How does a small protein hold on to a surface crowded with positive charge? This site on the very short patch repair endonuclease from the PVC group mixes long, flexible arginines and lysines with a few acidic and aromatic residues, so a binder must offer each a better partner than water. All structures and binding effects described here were computed, not measured.

The target sequence was: MPCEDPAQRSRIMAAVRSRDTAPELLVAGCLRRAGVRYRRDVARLPGRPDFLLIDAGIALFVHGCFWHGHDCARGARVPKRNRGYWQAKVARNRARDRRVARELRDLGYSVWTLWECRLKQGLPTRLLKEVELRTG

The starting design, a 70-residue minibinder with an N-terminal loop and two helices, was: QENEEPNEDLTEEEIYIRRFLKEVRYRVKDRLYYAMYEGEEPEYSLSEEEFQFYAYLLDEIERYLFGEDQ

A model of the two together, with the target as the first chain:
Amino acid sequence: MPCEDPAQRSRIMAAVRSRDTAPELLVAGCLRRAGVRYRRDVARLPGRPDFLLIDAGIALFVHGCFWHGHDCARGARVPKRNRGYWQAKVARNRARDRRVARELRDLGYSVWTLWECRLKQGLPTRLLKEVELRTG
Amino acid sequence: QENEEPNEDLTEEEIYIRRFLKEVRYRVKDRLYYAMYEGEEPEYSLSEEEFQFYAYLLDEIERYLFGEDQ
Repeated sequence: MPCEDPAQRSRIMAAVRSRDTAPELLVAGCLRRAGVRYRRDVARLPGRPDFLLIDAGIALFVHGCFWHGHDCARGARVPKRNRGYWQAKVARNRARDRRVARELRDLGYSVWTLWECRLKQGLPTRLLKEVELRTG
Repeated sequence: QENEEPNEDLTEEEIYIRRFLKEVRYRVKDRLYYAMYEGEEPEYSLSEEEFQFYAYLLDEIERYLFGEDQ
């Protein structure tokens, strides 16, 4: 881009380089290492879960902490700009999360949320225990 | 060995498009997040027009992926 100034281009490249591995890929890696069978992109279930742990009947949602209102440092941050828009978006996401969880439970699934802030710690021990109980 | 079971509901092309859009969604959300909190930093700032574009793009991606208004 010949019209781009060096500072502008540097800012763009820094933003690109700052991104980590997509959270869903981290979760998939954890599931593989744990030997858990799973299906991704489960479009026919309510809420279209990111993962279905097939043998255990567990629907997993990988949620961004801010975007779904998680009670953690990242989720609790107050936006500096466009606060009304973001408050409304988070409220809609939370309402949808509650409805989807109810619908899935009515179908017999266990529903788990995996928060991005905790993904580098691996899968929750309680989740792995539930998998064992439901498949053992 | 691979623990991922085949998707029963989607074609290979649909799976590819969805996974690509999920990656784009992650990057767009990250960009918007930093602009909201670190937008005064030169590397993360967004003009109002840029913000509206990313917000619109995010909404459209989510409509495709989840099939509901957000």

Each trial added mutations to the baseline, meaning the best design so far. Residues belong to the binder unless marked as the target's.

Trial 1 combined E23S, Y26E and L32A in helix 1, and I'd call it a predicted loss for binding. Y26 had rested against target P23, whereas glutamate gave up that contact and sat near the like-charged target E116. Alanine at 32 still touched target W86 but no longer reached target W67. Lost nonpolar contact and added repulsion may both have contributed.

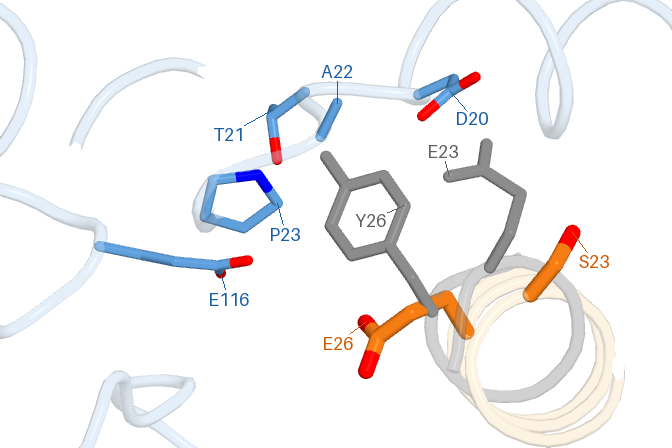
Y26E and E23S near target A22, P23 and E116, with old side chains gray, new ones orange and target residues blue. Dashes in these pictures mark polar contacts in a single prediction; the text counts only contacts that most of the models share.

Trial 2 made F66Q in helix 2, and its modelled effect on binding was favorable. Phenylalanine had simply leaned on target R96; glutamine kept that contact and added a hydrogen bond. An amide can accept such a bond from arginine, which plausibly explains the gain, although D9 and R18 also picked up polar contacts. F66Q entered the baseline.

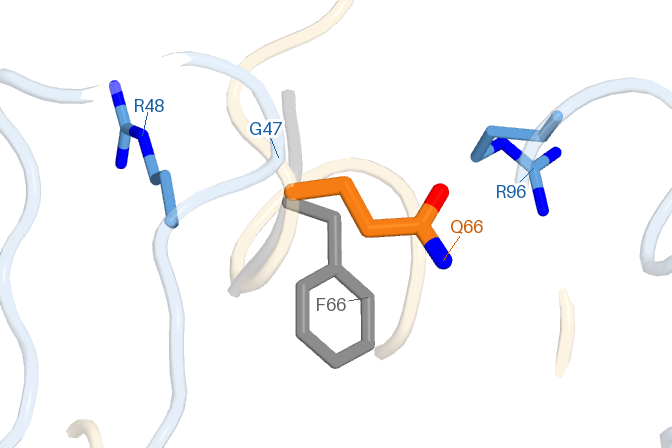
F66Q beside target G47, R48 and R96.

In trial 3, the binder with R18K, K22W and F51Y was a weaker predicted hit than the baseline. K22, in helix 1, had formed salt bridges with target E24, D41 and D50. Tryptophan lay against target R48 instead, and the binder shifted. Y51 gained hydrogen bonds to target N82 and W86, but abandoning the acidic cluster probably cost more.

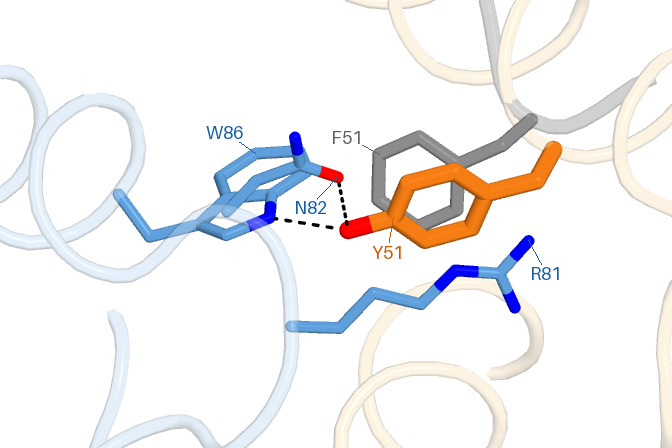
F51Y with target R81, N82 and W86, the old binder overlaid on the new pose.

Trial 4 introduced E2R, E62R and Q66E, and per the model, binding moved sharply downward. In helix 2, E62 had paired with target K89, while arginine put a positive charge near target R92. That reversal was the likeliest cause, since E66 formed a salt bridge with target R96 and position 2 made no lasting contact either way.

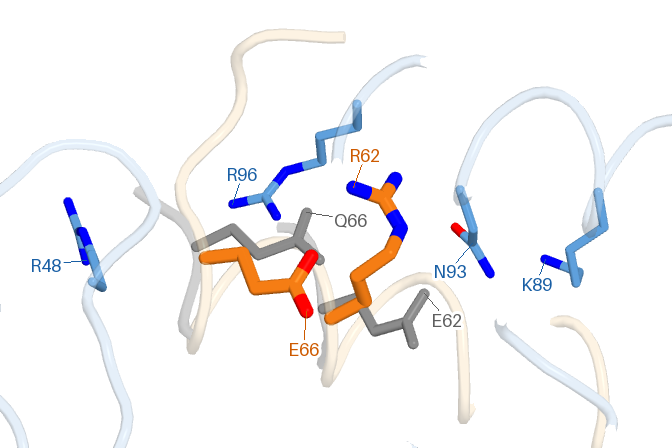
Q66E and E62R near target K89, N93 and R96.

The trial 5 variant carried R19V, K22Y, E38D and Y44M, and its expected affinity sank far below the baseline. Valine erased the salt bridge from R19 to target D41, and tyrosine replaced the salt bridges of K22 with a hydrogen bond and packing against that same aspartate. Withdrawing both positive charges from the acidic cluster probably drove the loss.

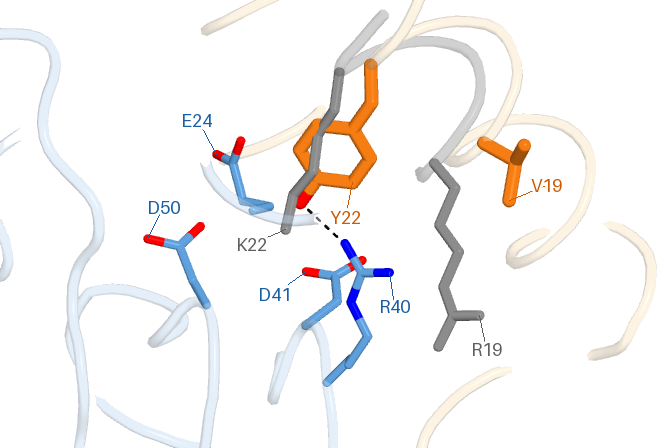
K22Y and R19V with target E24, R40, D41 and D50.

After E5Q, Y37F, D59E and Q70N in trial 6, computed affinity was about the same. Q5 replaced a salt bridge to target R37 with a hydrogen bond, F37 still lay along target R77, V78 and P79, and E59 still paired with target K89. These conservative swaps apparently preserved what mattered, but none was kept.

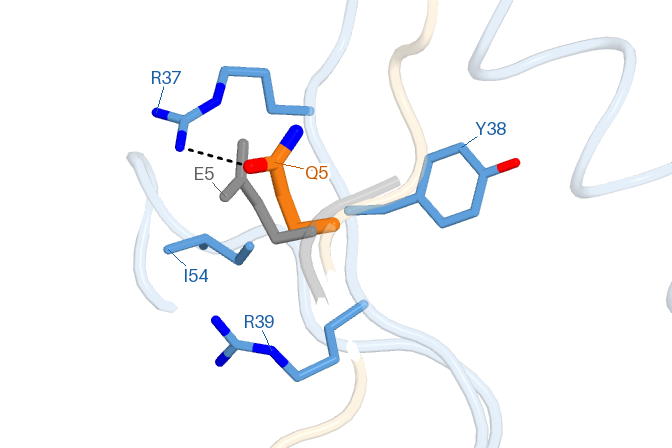
E5Q beside target R37, Y38, R39 and I54.

Trial 7 brought N7Q, R25E, Y26F and E68Q, a set I'd judge a loser for predicted binding. F26 touched more of the target, and Q7 kept its hydrogen bonds. However, position 25 lost its salt bridge to target E24, and position 68 lost those to target R96 and R99. Broader packing seemingly could not repay the missing charge pairs.

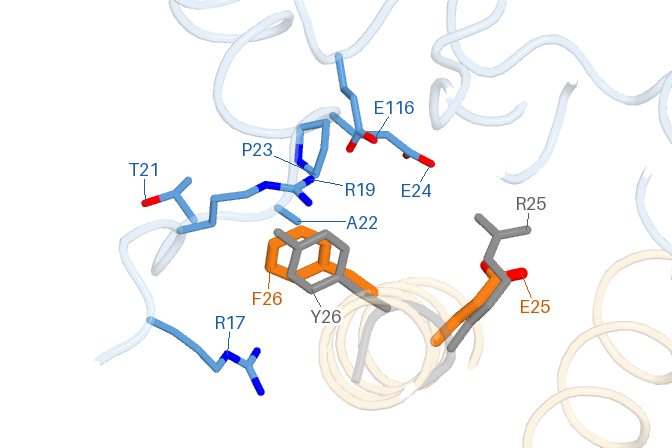
Y26F and R25E near target R19, T21, A22, P23 and E24.

Trial 8 tested L58I alone, and its computed effect on binding was detrimental. From helix 2, leucine had nestled against target W67 and K89, while isoleucine only grazed the lysine. The two isomers are similarly greasy, but isoleucine branches nearer the backbone, so shape was the probable problem.

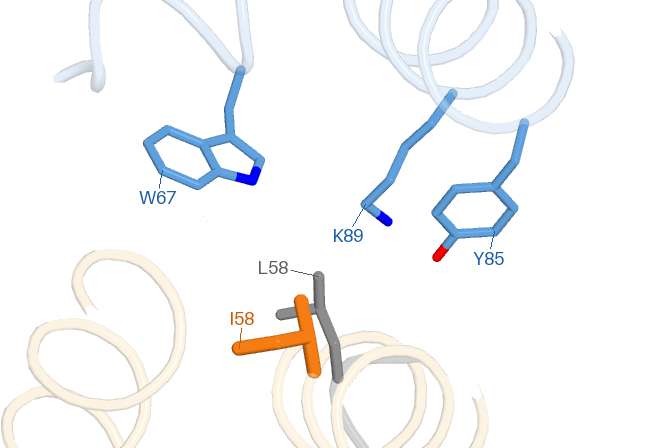
L58I with target W67, Y85 and K89.

In trial 9, the binder with N3Y, Y37F and F51M was a stronger predicted hit than the baseline. Y3 kept the backbone pairing with target Y38 and extended its packing to target R37. F37 held its place, with a backbone hydrogen bond to target K80, and flexible M51 settled against target R81 and W86. Better fit may explain the gain, though no single mutation can claim it. All three joined the baseline.

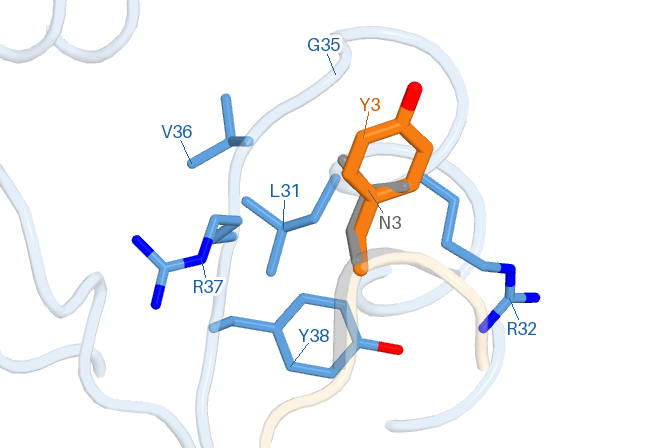
N3Y beside target R32, G35, V36, R37 and Y38.

Trial 10 made E4D, P6G and A35K, and modelled binding moved downward. The shorter D4 lost touch with target R40, G6 lost the backbone hydrogen bond to target R39, and K35 sat near the like-charged target R81. Proline restrains a backbone whereas glycine frees it, so a looser loop may have compounded the repulsion.

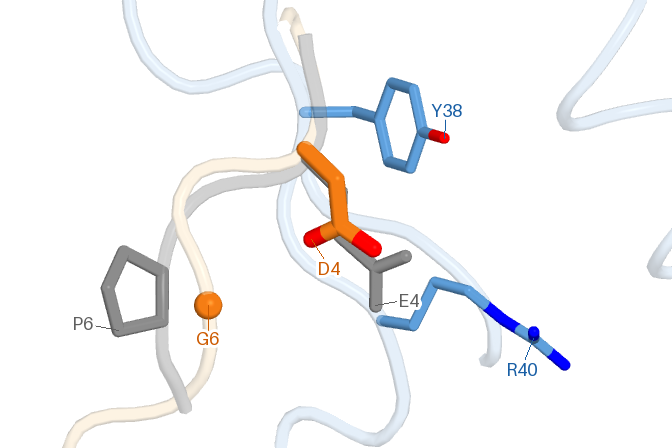
E4D and P6G near target Y38 and R40.

With E4I, P6I, R18Q and K22Q in trial 11, predicted affinity fell below the baseline. Neither isoleucine held on to the target, Y3 lost its backbone pairing, and the binder changed position. Q18 turned a like-charge encounter with target R48 into a hydrogen bond, but neutral Q22 surrendered the acidic cluster. Both the loop and the lysine were plausible sources of the loss.

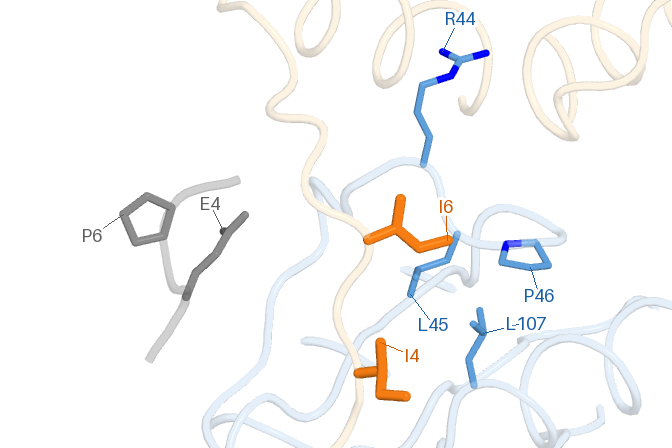
E4I and P6I with target R44, L45, P46 and L107, the old binder overlaid on the new pose.

After E5D, P6D, D9R and K22W in trial 12, computed affinity was much lower. Position 5 lost its salt bridge to target R37 and its backbone pairing with target Y38, while R9 let go of target A43 and R44. Tryptophan again failed to replace the salt bridges of K22, and the binder shifted. Several anchors seem to have gone at once.

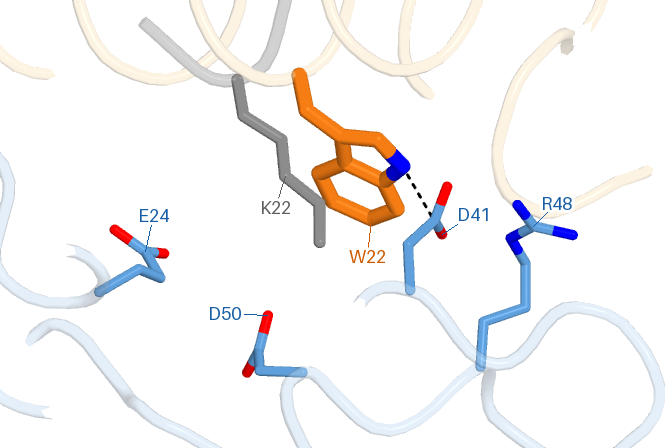
K22W near target E24, D41, R48 and D50.

Trial 13 combined Q1N, K29Q, E38Y and L46M, and I'd call it a predicted winner. N1 lay against target R32 and hydrogen-bonded to target Y38. The binder's new Y38 hydrogen-bonded to target R77 in place of a salt bridge, while positions 29 and 46 kept their contacts. Elsewhere, E40 paired with target K80 and E62 with target K89. Any of these gains could have helped, and all four mutations were carried forward.

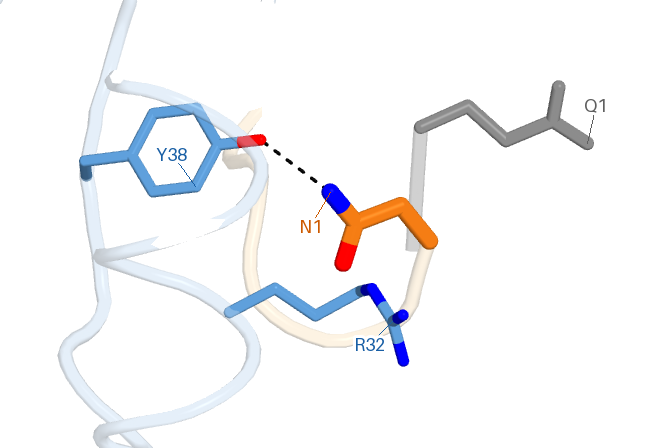
Q1N beside target R32 and Y38.

In trial 14, the modelled effect of N1E, E4I, M46W and M51L on binding was severely detrimental. E1 lost the hydrogen bond to target Y38, I4 lost target R40, and neighboring Y3 shed some packing. Branched L51 only brushed target R81 and W86, where methionine had fitted. Loosening two separate regions may explain the size of the drop.

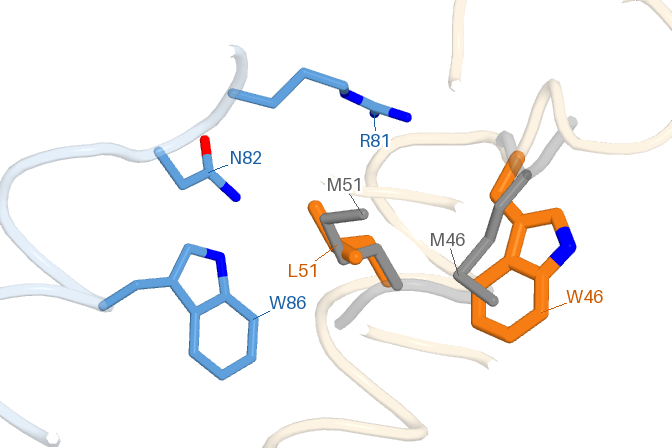
M51L and M46W with target R81, N82 and W86.

The trial 15 variant carried E4N, Y26R and E50Q, and its expected affinity stayed roughly level, leaving the baseline unchanged. R26 retained contact with target P23 and lay against target R19 despite their like charges. Position 50 remained uninvolved. N4 lost target R40, suggesting that this contact alone did not explain the earlier losses involving position 4.

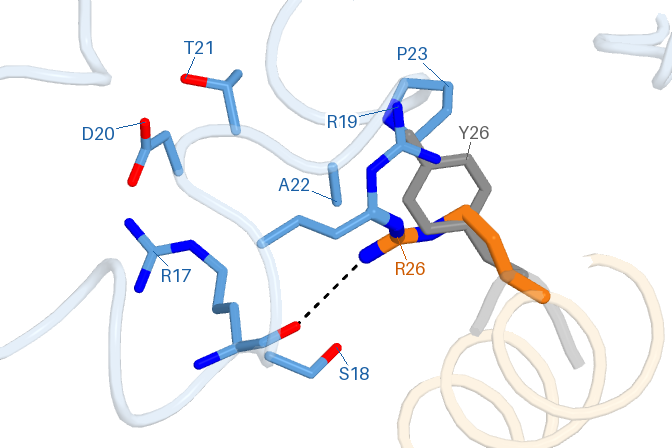
Y26R near target R17, R19 and P23.

Trial 16 introduced E5F, L58I and Q70N, and per the model, binding moved downward. F5 kept the backbone pairing with target Y38 but lost the salt bridge to target R37, and I58 again fell away from target W67. L58I had been detrimental alone, and trial 6 had tolerated losing that salt bridge, so isoleucine was the stronger suspect.

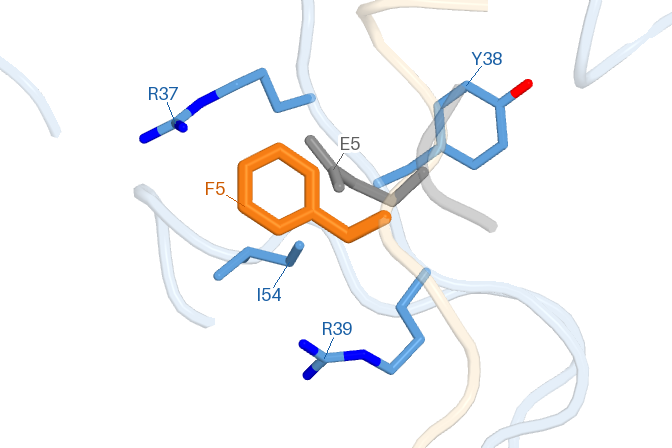
E5F beside target R37, Y38, R39 and I54.

After E2V in trial 17, predicted affinity was essentially unchanged. Glutamate had only skimmed target R37 and valine found no stable partner, so there was probably little to lose or gain. The mutation was not kept.

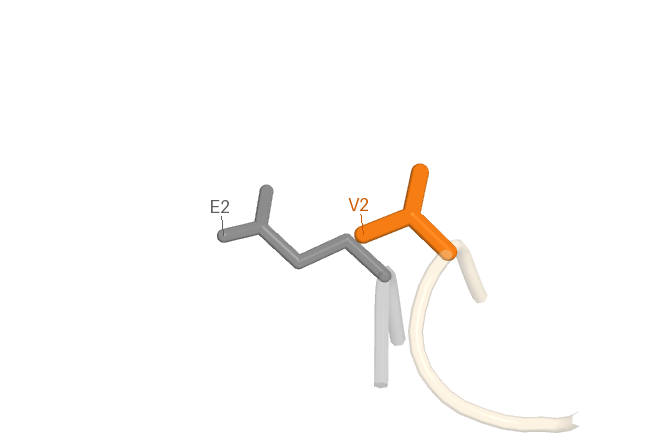
E2V, with no target residue close enough to show.

The best design was the one from trial 13, with predicted binding far better than at the start. It carried Q1N, N3Y, K29Q, Y37F, E38Y, L46M, F51M and F66Q.

Its sequence was: NEYEEPNEDLTEEEIYIRRFLKEVRYRVQDRLYYAMFYGEEPEYSMSEEEMQFYAYLLDEIERYLQGEDQ

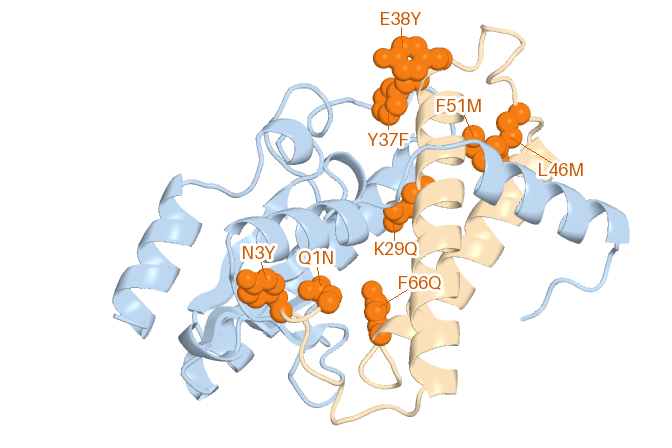
The final complex, with the target pale blue, the binder pale orange and side chains that differ from the start as orange spheres.

The predictions favored matching charge locally. Although the site was mostly basic, its acidic cluster called for positive K22 and R19 on the binder, and every variant replacing K22 fared worse, albeit always alongside other mutations. Acidic side chains suited the basic regions, with E8 and D9 facing target R39 and R44, and D59 and E62 facing target K89. Beside target R96, glutamine at 66 was preferred to phenylalanine.

They also favored an N-terminal loop paired with the backbone of target Y38 through positions 3 and 5, with N1, Y3 and P6 in the best version. The target's aromatic patch of F66, W67 and W86 was best covered by the binder's nonpolar and aromatic L32, Y33, M36, F37, M51 and L58. Positions 2 and 50 appeared tolerant. The predictions argued directly against isoleucine at 58 and, less certainly because those mutations came in groups, against replacing P6, shrinking L32, or placing positive charges at 9, 35 or 62.